# Antibody Fv variants against a Streptomyces AIM24 family protein

The Fv covered a largely hydrophobic surface of its target, an AIM24 family protein from Streptomyces. Strands and loops presented leucine, phenylalanine and isoleucine side chains, bordered by charged residues and the N-terminus.

Target sequence: MAAHLRSEDGWLLVGDQQIVVEVDLGLFLPDTGLWGGVLHNIPGGLASSMRDVEARLRLQTGQVRRIRLLAGPDDEMSVAFIGEGTAPF

Starting design: VH: EVQLVESGGGLVQPGGSLRLSCAASGFTFSFYIMNWVRQAPGKGLEWVSWIKFDGSTTYYADSVKGRFTISRDNAKNSLSLQMNSLRDEDTAVYYCARYYVDMTGLYMDVWGQGTTVTVSS VL: DIQMTQSPSSVSASVGDRVTITCRASQGISNYLAWYQQKPGKAPKFLIYAASRLQSGVPSRFSGSGSGTDFTLTISSLQPEDFATYYCLQQTSGSSTFGGGTKVEIK

Folding the sequences together gives this model.
């Protein structure tokens, strides 16, 4: 169960691209340090090509975090991710 | 094609040891949390252990804590389970499984076909 | 810890029947529940996550519902390939708990 869910606009940074996304953030299992979430509003053709890719996420606070875009259940405009390092919230 | 293949099962006496392996292919292994799940003959599924994508954090079911050690080698795309002090109740088919991430939790979306461990006098 | 009580333990049904399987959590788990199908000698197959969301490639005759403590998997019109054992799964903290399973058999 996620301990915290927060939504905000942010920027997905993949290669040279910057994509405006809606970011849902949370701690998945608080005692484990696992954090991540889902990126929404990714253009449909891009979402399918962004699985199993390293990326960076910039939040409205200016914080930047390395993230891992995961393969999972098919979703045309959303990609799940797990964050590296300390949660930005 | 995402694939998980377990190996290393066999017959062992109580008190013995065995090491299971799981070979992963078709996905970026180092990005995912990995599991072991077991199923005793004629019984239901029992979660055994999981390991974080970088190996930094591990969790175990109470029934195996202190006897089993989960590990991973991300350079070789492999997951392992070292099983020590084996007991009759550890007899099962052992599956490795990949976690899917959702805001509602972690779910096992890809499974191997299993490897059989038999603990018998 | 959270116990998952799955019922019935088995059900006998005919092709075309509507089959309902339930899981009950010992405490509230919101919609943090998955369903798996397992055929004899095979690995489990992931069907449903978040209580009601179908995994890609799962036939639409499968549906899930519920939140809190009471959850249901429904097969609206049973097909020959649906005879199997079904498990619910929840995860809290660092551990996971499967239900005891429900075997769906040919009547």
């Amino acid at each position: 169960m996620a301990a915290h869910l927060r939504s905000e606009d942010g920027w997905l940074l993949v290669g040279d691209q910057q994509i405006v996304v809606e970011v849902d953030l949370g701690l998945f299992l608080p005692d484990t340090g696992l954090w991540g979430g889902v990126l929404h509003n990714i253009p449909g053709g891009l979402a399918s090509s962004m699985r199993d890719v390293e990326a960076r996420l910039r939040l409205q606070t200016g914080q930047v975090r390395r993230i891992r875009l995961l393969a999972g259940p098919d979703d045309e405009m959303s990609v799940a991710f797990i964050g590296e390092g300390t949660a930005p919230f | 094609e995402v694939q998980l293949v377990e190996s290393g099962g066999g017959l062992v006496q109580p008190g013995g040891s065995l090491r299971l392996s799981c070979a992963a292919s078709g996905f970026t292994f180092s990005f995912y949390i990995m599991n072991w799940v077991r199923q005793a003959p004629g019984k239901g599924l029992e979660w055994v252990s999981w390991i974080k994508f970088d190996g930094s954090t591990t969790y175990y079911a109470d029934s195996v804590k202190g006897r089993f050690t989960i590990s991973r080698d991300n350079a070789k795309n492999s997951l392992s389970l070292q099983m020590n002090s084996l007991r009759d109740e550890d007899t099962a088919v052992y599956y490795c499984a990949r976690y899917y991430v959702d805001m509602t939790g972690l779910y096992m979306d890809v499974w191997g076909q299993g490897t059989t461990v038999t603990v018998s006098s | 810890d959270i116990q998952m009580t799955q019922s019935p333990s088995s059900v006998s049904a005919s092709v075309g029947d509507r089959v309902t399987i339930t899981c009950r959590a010992s405490q509230g788990i919101s919609n943090y529940l998955a369903w798996y199908q397992q055929k004899p000698g095979k690995a489990p197959k992931f069907l449903i996550y978040a209580a009601s969301r179908l995994q890609s490639g799962v036939p639409s005759r499968f549906s899930g519902s519920g939140s809190g403590t009471d959850f249901t998997l429904t097969i609206s019109s049973l097909q020959p390939e649906d005879f199997a054992t079904y498990y619910c799964l929840q995860q809290t903290s660092g551990s996971s708990t499967f239900g005891g399973g429900t075997k769906v058999e040919i009547k």

All structures and binding changes here were computed, and none was checked by experiment. Numbering runs sequentially along each chain, and residues without a VH or VL label belong to the target. Each round modified the reference, meaning the best design up to that point.

## 1. VH F31R / VL Y32N

Predicted binding was far weaker, and the starting design remained the reference. VH F31 in CDR-H1 had rested against D52, V53, E54, R68 and L70, while VL Y32 in CDR-L1 touched M1. The variant could not be placed reliably on the target. Losing either aromatic ring might have been responsible.

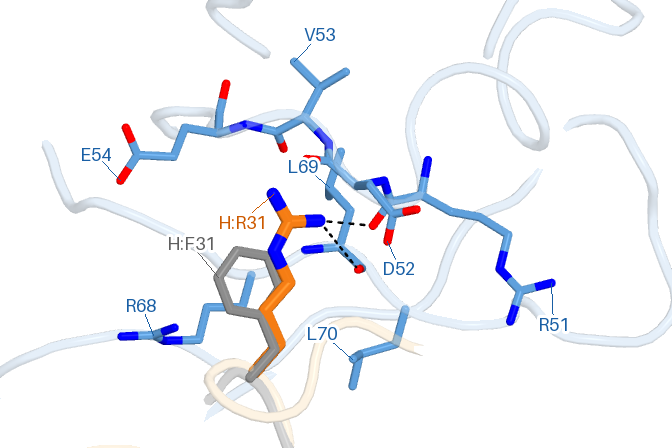
VH F31R beside target D52, E54, R68 and L70, with the old side chain gray, the new one orange and target residues blue. Each close-up shows one of several predicted models, with close polar atoms joined by dashes; the text counts only contacts that most of the models share.

## 2. VH Y32M

This substitution was predicted to be damaging and was dropped. The CDR-H1 tyrosine had packed against D52, L70 and A71, hydrogen bonding to D52 and the A71 backbone. Methionine lacks both ring and hydroxyl, a plausible cause, although its own contacts were too uncertain to interpret.

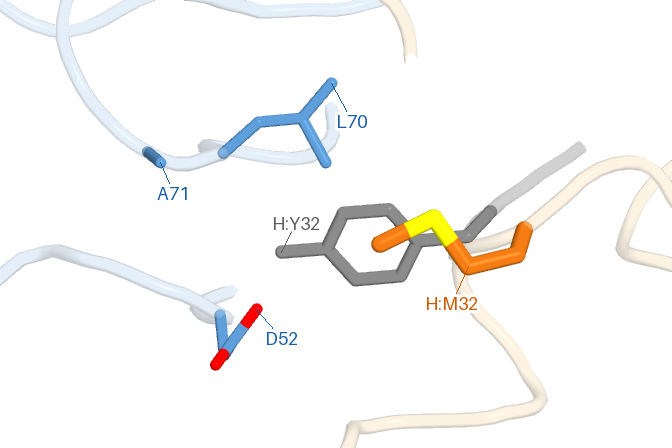
VH Y32M with target D52, L70 and A71.

## 3. VH D102L / VH T104G

The pair was computed to be favorable and became the reference. In CDR-H3, VH D102 had only grazed F28, and the leucine found no consistent partner. VH T104 had lacked one too, while the glycine brushed L5 and F28.

The binder shifted: VH Y100 gained packing against L70 and A71, and VH T28 gained a hydrogen bond to D52. Packing was lost between VH Y32 and D52, VH M103 and G37, and VL Y32 and M1. Removing a charge near hydrophobic surface, or adding glycine's backbone freedom, may have let the loop settle better.

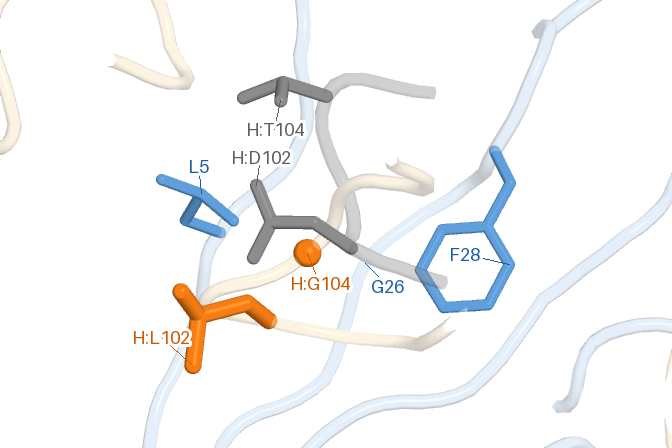
VH D102L / VH T104G near target L5, G26 and F28, with the old binder superimposed on the new pose.

## 4. VH F31E / VL Y32N

These substitutions were predicted to be severely damaging and were discarded. VH F31 had covered its original patch, and VL Y32 had lain against A3 and P30. No dependable model of the new complex emerged. Glutamate might be repelled by D52 and E54, but both charged replacements came with VL Y32N, which could itself explain the losses.

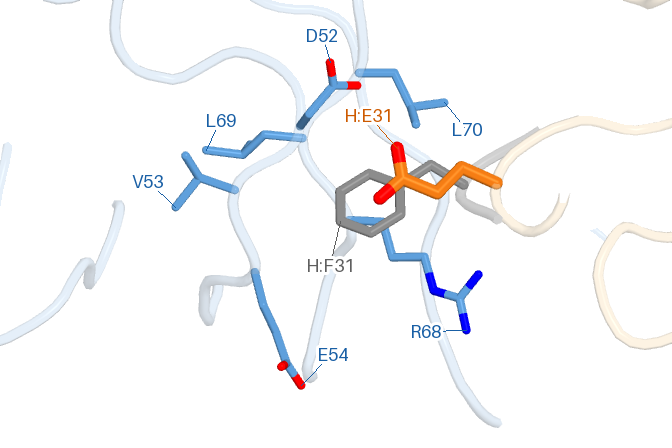
VH F31E among target D52, V53, E54, R68 and L70.

## 5. VH F53Q / VL T92F

Predicted binding was stronger, making this the reference. In CDR-L3, VL T92 had skimmed L29, P30 and D31, whereas phenylalanine packed against P30. In CDR-H2, glutamine kept only marginal contact with R68 and I82, where VH F53 had rested, and VH I33 lost I82. Aromatic rings pair well with proline, so the VL gain may have outweighed a VH loss.

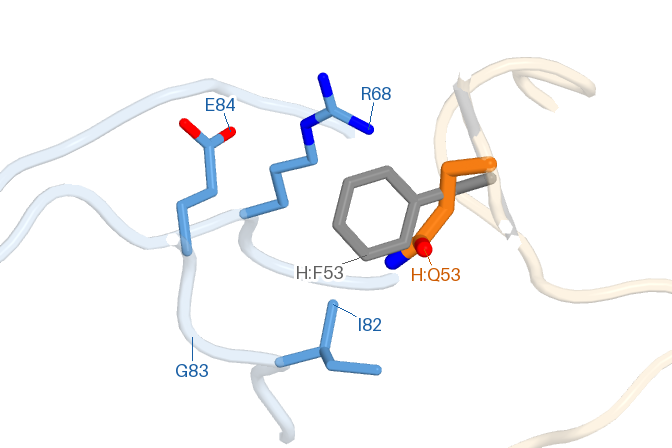
VH F53Q next to target R68 and I82.

## 6. VH V101G / VL S96I

The combination was computed to be unfavorable and was not kept. VH V101 had nestled against F28, G37 and L70, but glycine scarcely reached F28, L70 and A80. VL position 96 stayed at the fringe of L29. New contacts from VL Y32 to F28 and VL S93 to D31 did not compensate, probably because removing valine left hydrophobic surface poorly covered.

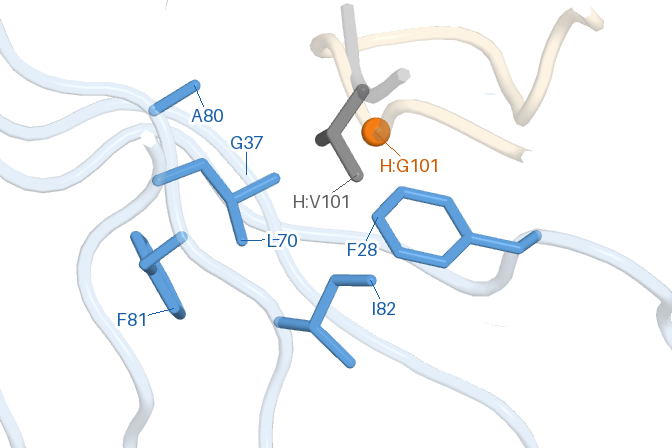
VH V101G with target F28, G37, L70 and A80.

## 7. VH F31T / VH Q53H

Predicted binding weakened, so the reference stood. Threonine retained D52 but gave up the ring's packing against V53, E54 and R68. Hydrogen bonds to D52 from VH Y32 and the VH T28 backbone also disappeared. Histidine packed against and hydrogen bonded to R68, and VH V101 gained I82, suggesting that the cost lay in the smaller side chain at VH position 31.

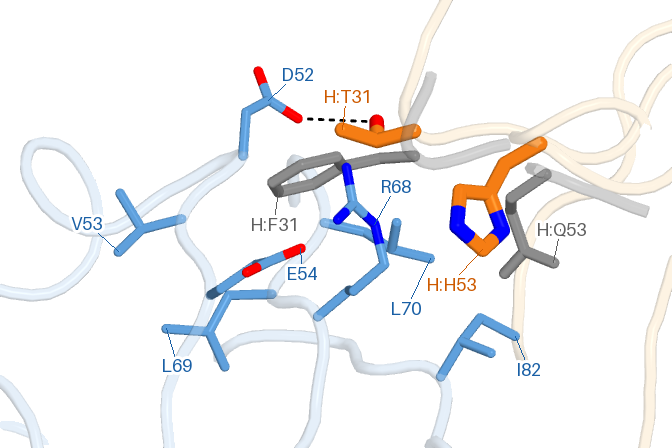
VH F31T / VH Q53H near target D52, E54, R68 and I82.

## 8. VH F27H / VL S93K

Both substitutions together were predicted to be tolerated, with no clear gain, and were not adopted. Before and after, VH position 27 only brushed D52, as VL position 93 did L29 and D31. VH V101 picked up A80. Such peripheral positions apparently mattered little, even with lysine near an aspartate.

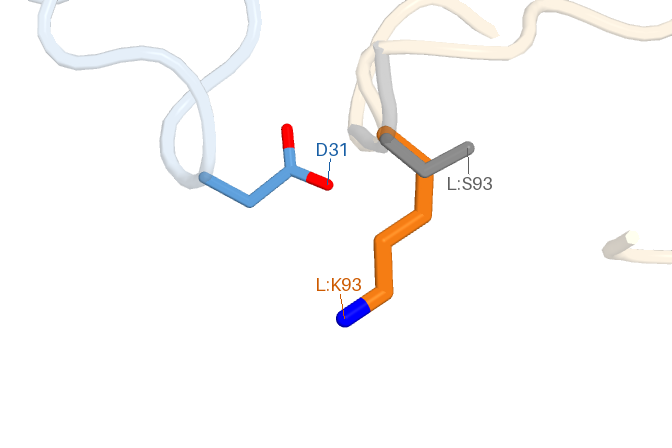
VL S93K beside target D31.

## 9. VH Y59H / VL Y32L

This pair was predicted to be damaging and was set aside. VH Y59 had leaned on T32. In the current reference, VL Y32 packed against A2, A3, L27 and P30 and hydrogen bonded to the backbones of A2 and L27. Neither replacement held a steady contact, though VH V101 gained I82. The VL tyrosine seemed the greater loss, since leucine's side chain cannot form those bonds.

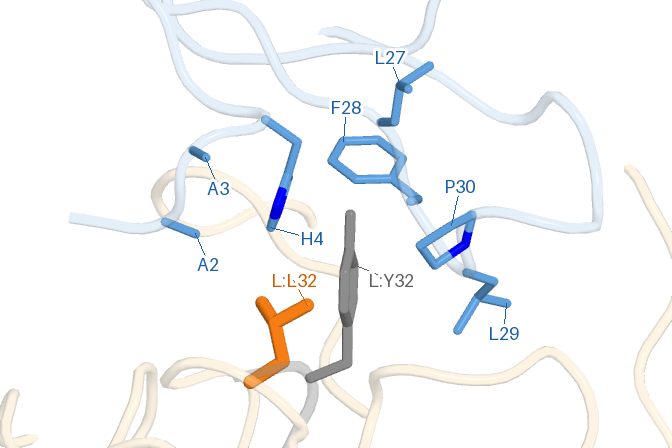
VL Y32L with target A2, A3, L27 and P30.

## 10. VH M103P / VH L106Y

The computed effect was unfavorable, leaving the reference unchanged. Proline touched D24 and V38, where methionine had touched H4 and D24. Tyrosine kept leucine's contacts with F28 and L29 and extended to L34 and I82. However, VH I33 lost L34, and VH Y100 lost its hydrogen bond to the A71 backbone. The larger ring may have displaced neighbors, or proline may have distorted CDR-H3.

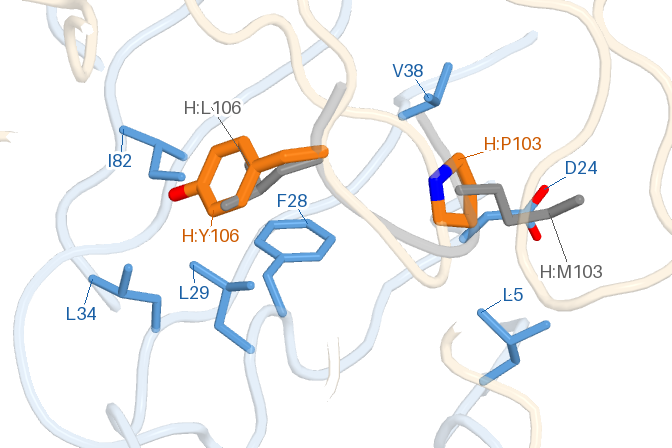
VH M103P / VH L106Y among target D24, F28, L29, L34, V38 and I82.

## 11. VH F31Y / VH Y100N

Predicted binding was about the same, and the reference was retained. Tyrosine preserved packing against D52, V53 and R68, though not E54. Asparagine gave up the packing of VH Y100 against L70, A71, G72 and A80 but still hydrogen bonded to the A71 backbone. Keeping a ring at the first site and that bond at the second may have sufficed.

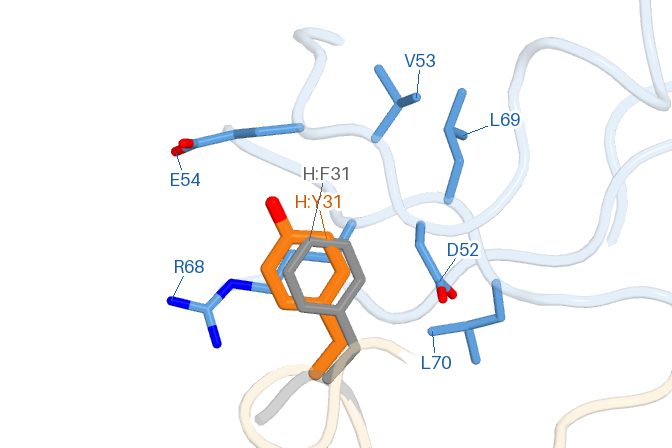
VH F31Y beside target D52, V53, E54 and R68.

## 12. VH Q53F

Restoring phenylalanine was predicted to be advantageous, and the variant became the reference. The ring packed against R68 and I82, which glutamine had hardly reached, and VH I33 regained I82. A flat, nonpolar face probably suited both arginine and isoleucine. Because this design differed from the round 3 reference only by VL T92F, it also tied the gain in round 5 to that substitution.

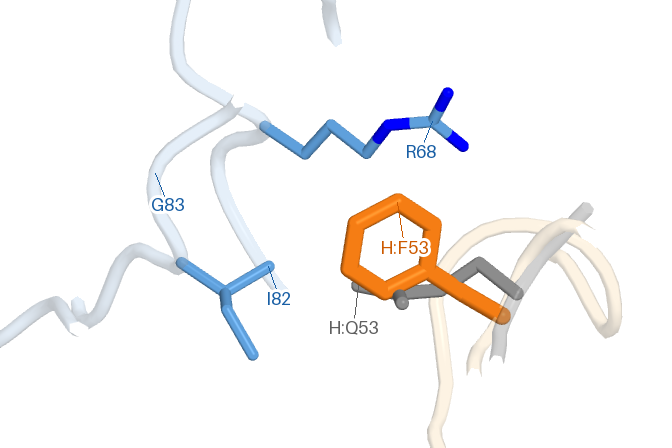
VH Q53F with target R68, I82 and G83.

## 13. VH F53W / VH G105I

The pair was computed to be strongly unfavorable and was rejected. Tryptophan kept R68 and I82 and added L34. Isoleucine reached A3, where glycine had grazed F28. VH V101 gained I82, but VH I33 lost both L34 and I82. Tryptophan may have crowded out VH I33, or CDR-H3 may have needed glycine's flexibility.

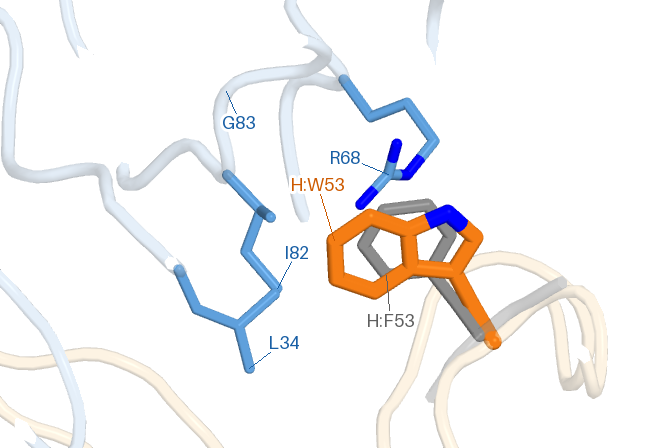
VH F53W near target L34, R68 and I82.

## 14. VH T28F

This substitution was predicted to be neutral and was not carried forward. Phenylalanine still packed against D52, but the hydrogen bonds to it from VH T28 and VH Y32 vanished, while VL N31 gained A2. Those bonds therefore seemed dispensable here, hinting that round 2 reflected other roles of the tyrosine.

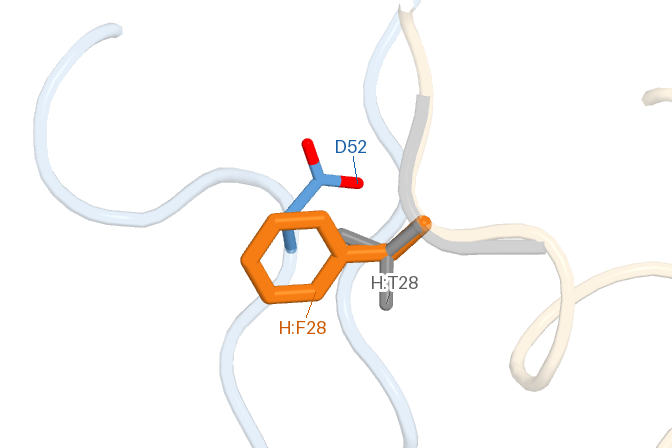
VH T28F beside target D52.

## 15. VH K52I

Predicted binding was much weaker, and the reference held. Lysine and isoleucine both packed against L34. Elsewhere, VL Q91 lost L29, while VH V101 gained I82, VL N31 gained A2 and VL R53 hydrogen bonded to H4. These contacts did not explain so large a loss.

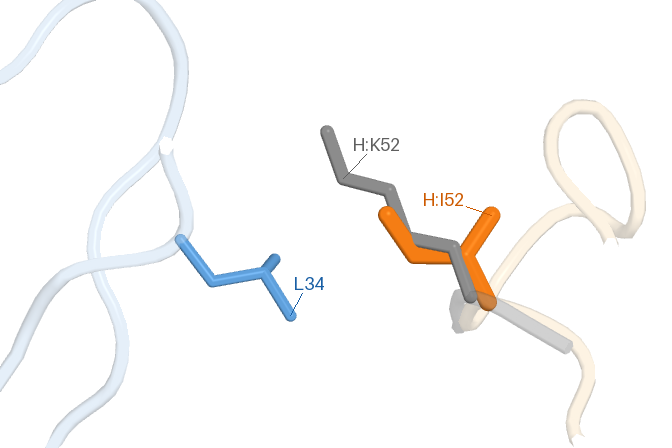
VH K52I next to target L34.

## The resulting design

The best design came from round 12 and carried VH D102L / VH T104G / VL T92F. Its predicted binding was far stronger than the starting design's, and its interface was modelled with confidence.

Final sequence: VH: EVQLVESGGGLVQPGGSLRLSCAASGFTFSFYIMNWVRQAPGKGLEWVSWIKFDGSTTYYADSVKGRFTISRDNAKNSLSLQMNSLRDEDTAVYYCARYYVLMGGLYMDVWGQGTTVTVSS VL: DIQMTQSPSSVSASVGDRVTITCRASQGISNYLAWYQQKPGKAPKFLIYAASRLQSGVPSRFSGSGSGTDFTLTISSLQPEDFATYYCLQQFSGSSTFGGGTKVEIK

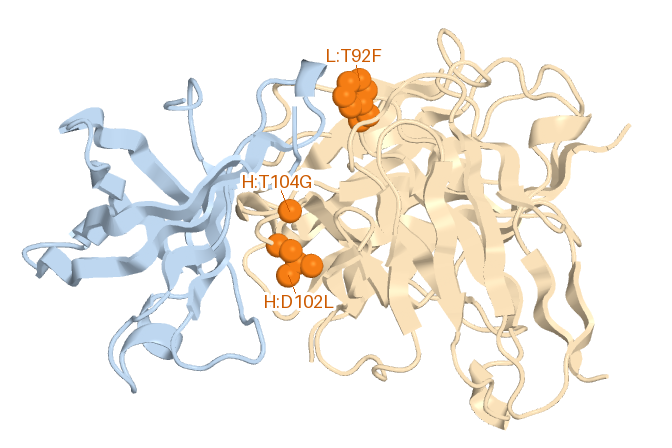
The whole final complex, with the target pale blue, the binder pale orange and side chains that differ from the start as orange spheres.

## What this target wants from a binder

The predictions favored aromatic residues around a hydrophobic center. Phenylalanine at VH position 53, against R68 and I82, and at VL position 92, against P30, had the clearest support, along with VH Y32 beside L70 and A71. Lysine was strongly preferred over isoleucine at VH position 52, for unclear reasons.

Paired substitutions gave less direct support to phenylalanine or tyrosine at VH position 31, VL Y32 against the target's N-terminus, and VH V101 against F28 and L70. The favored CDR-H3 had leucine at VH positions 102 and 106, glycine at 104 and 105, and a hydrogen bond from position 100 to the A71 backbone. VH positions 27 and 28 and VL position 93 tolerated the replacements tried.

The predictions disfavored variants that stripped the rings from VH positions 31 and 32 or VL position 32, or that added bulk at the expense of VH I33 packing against L34. Extra contacts alone did not ensure stronger predicted binding.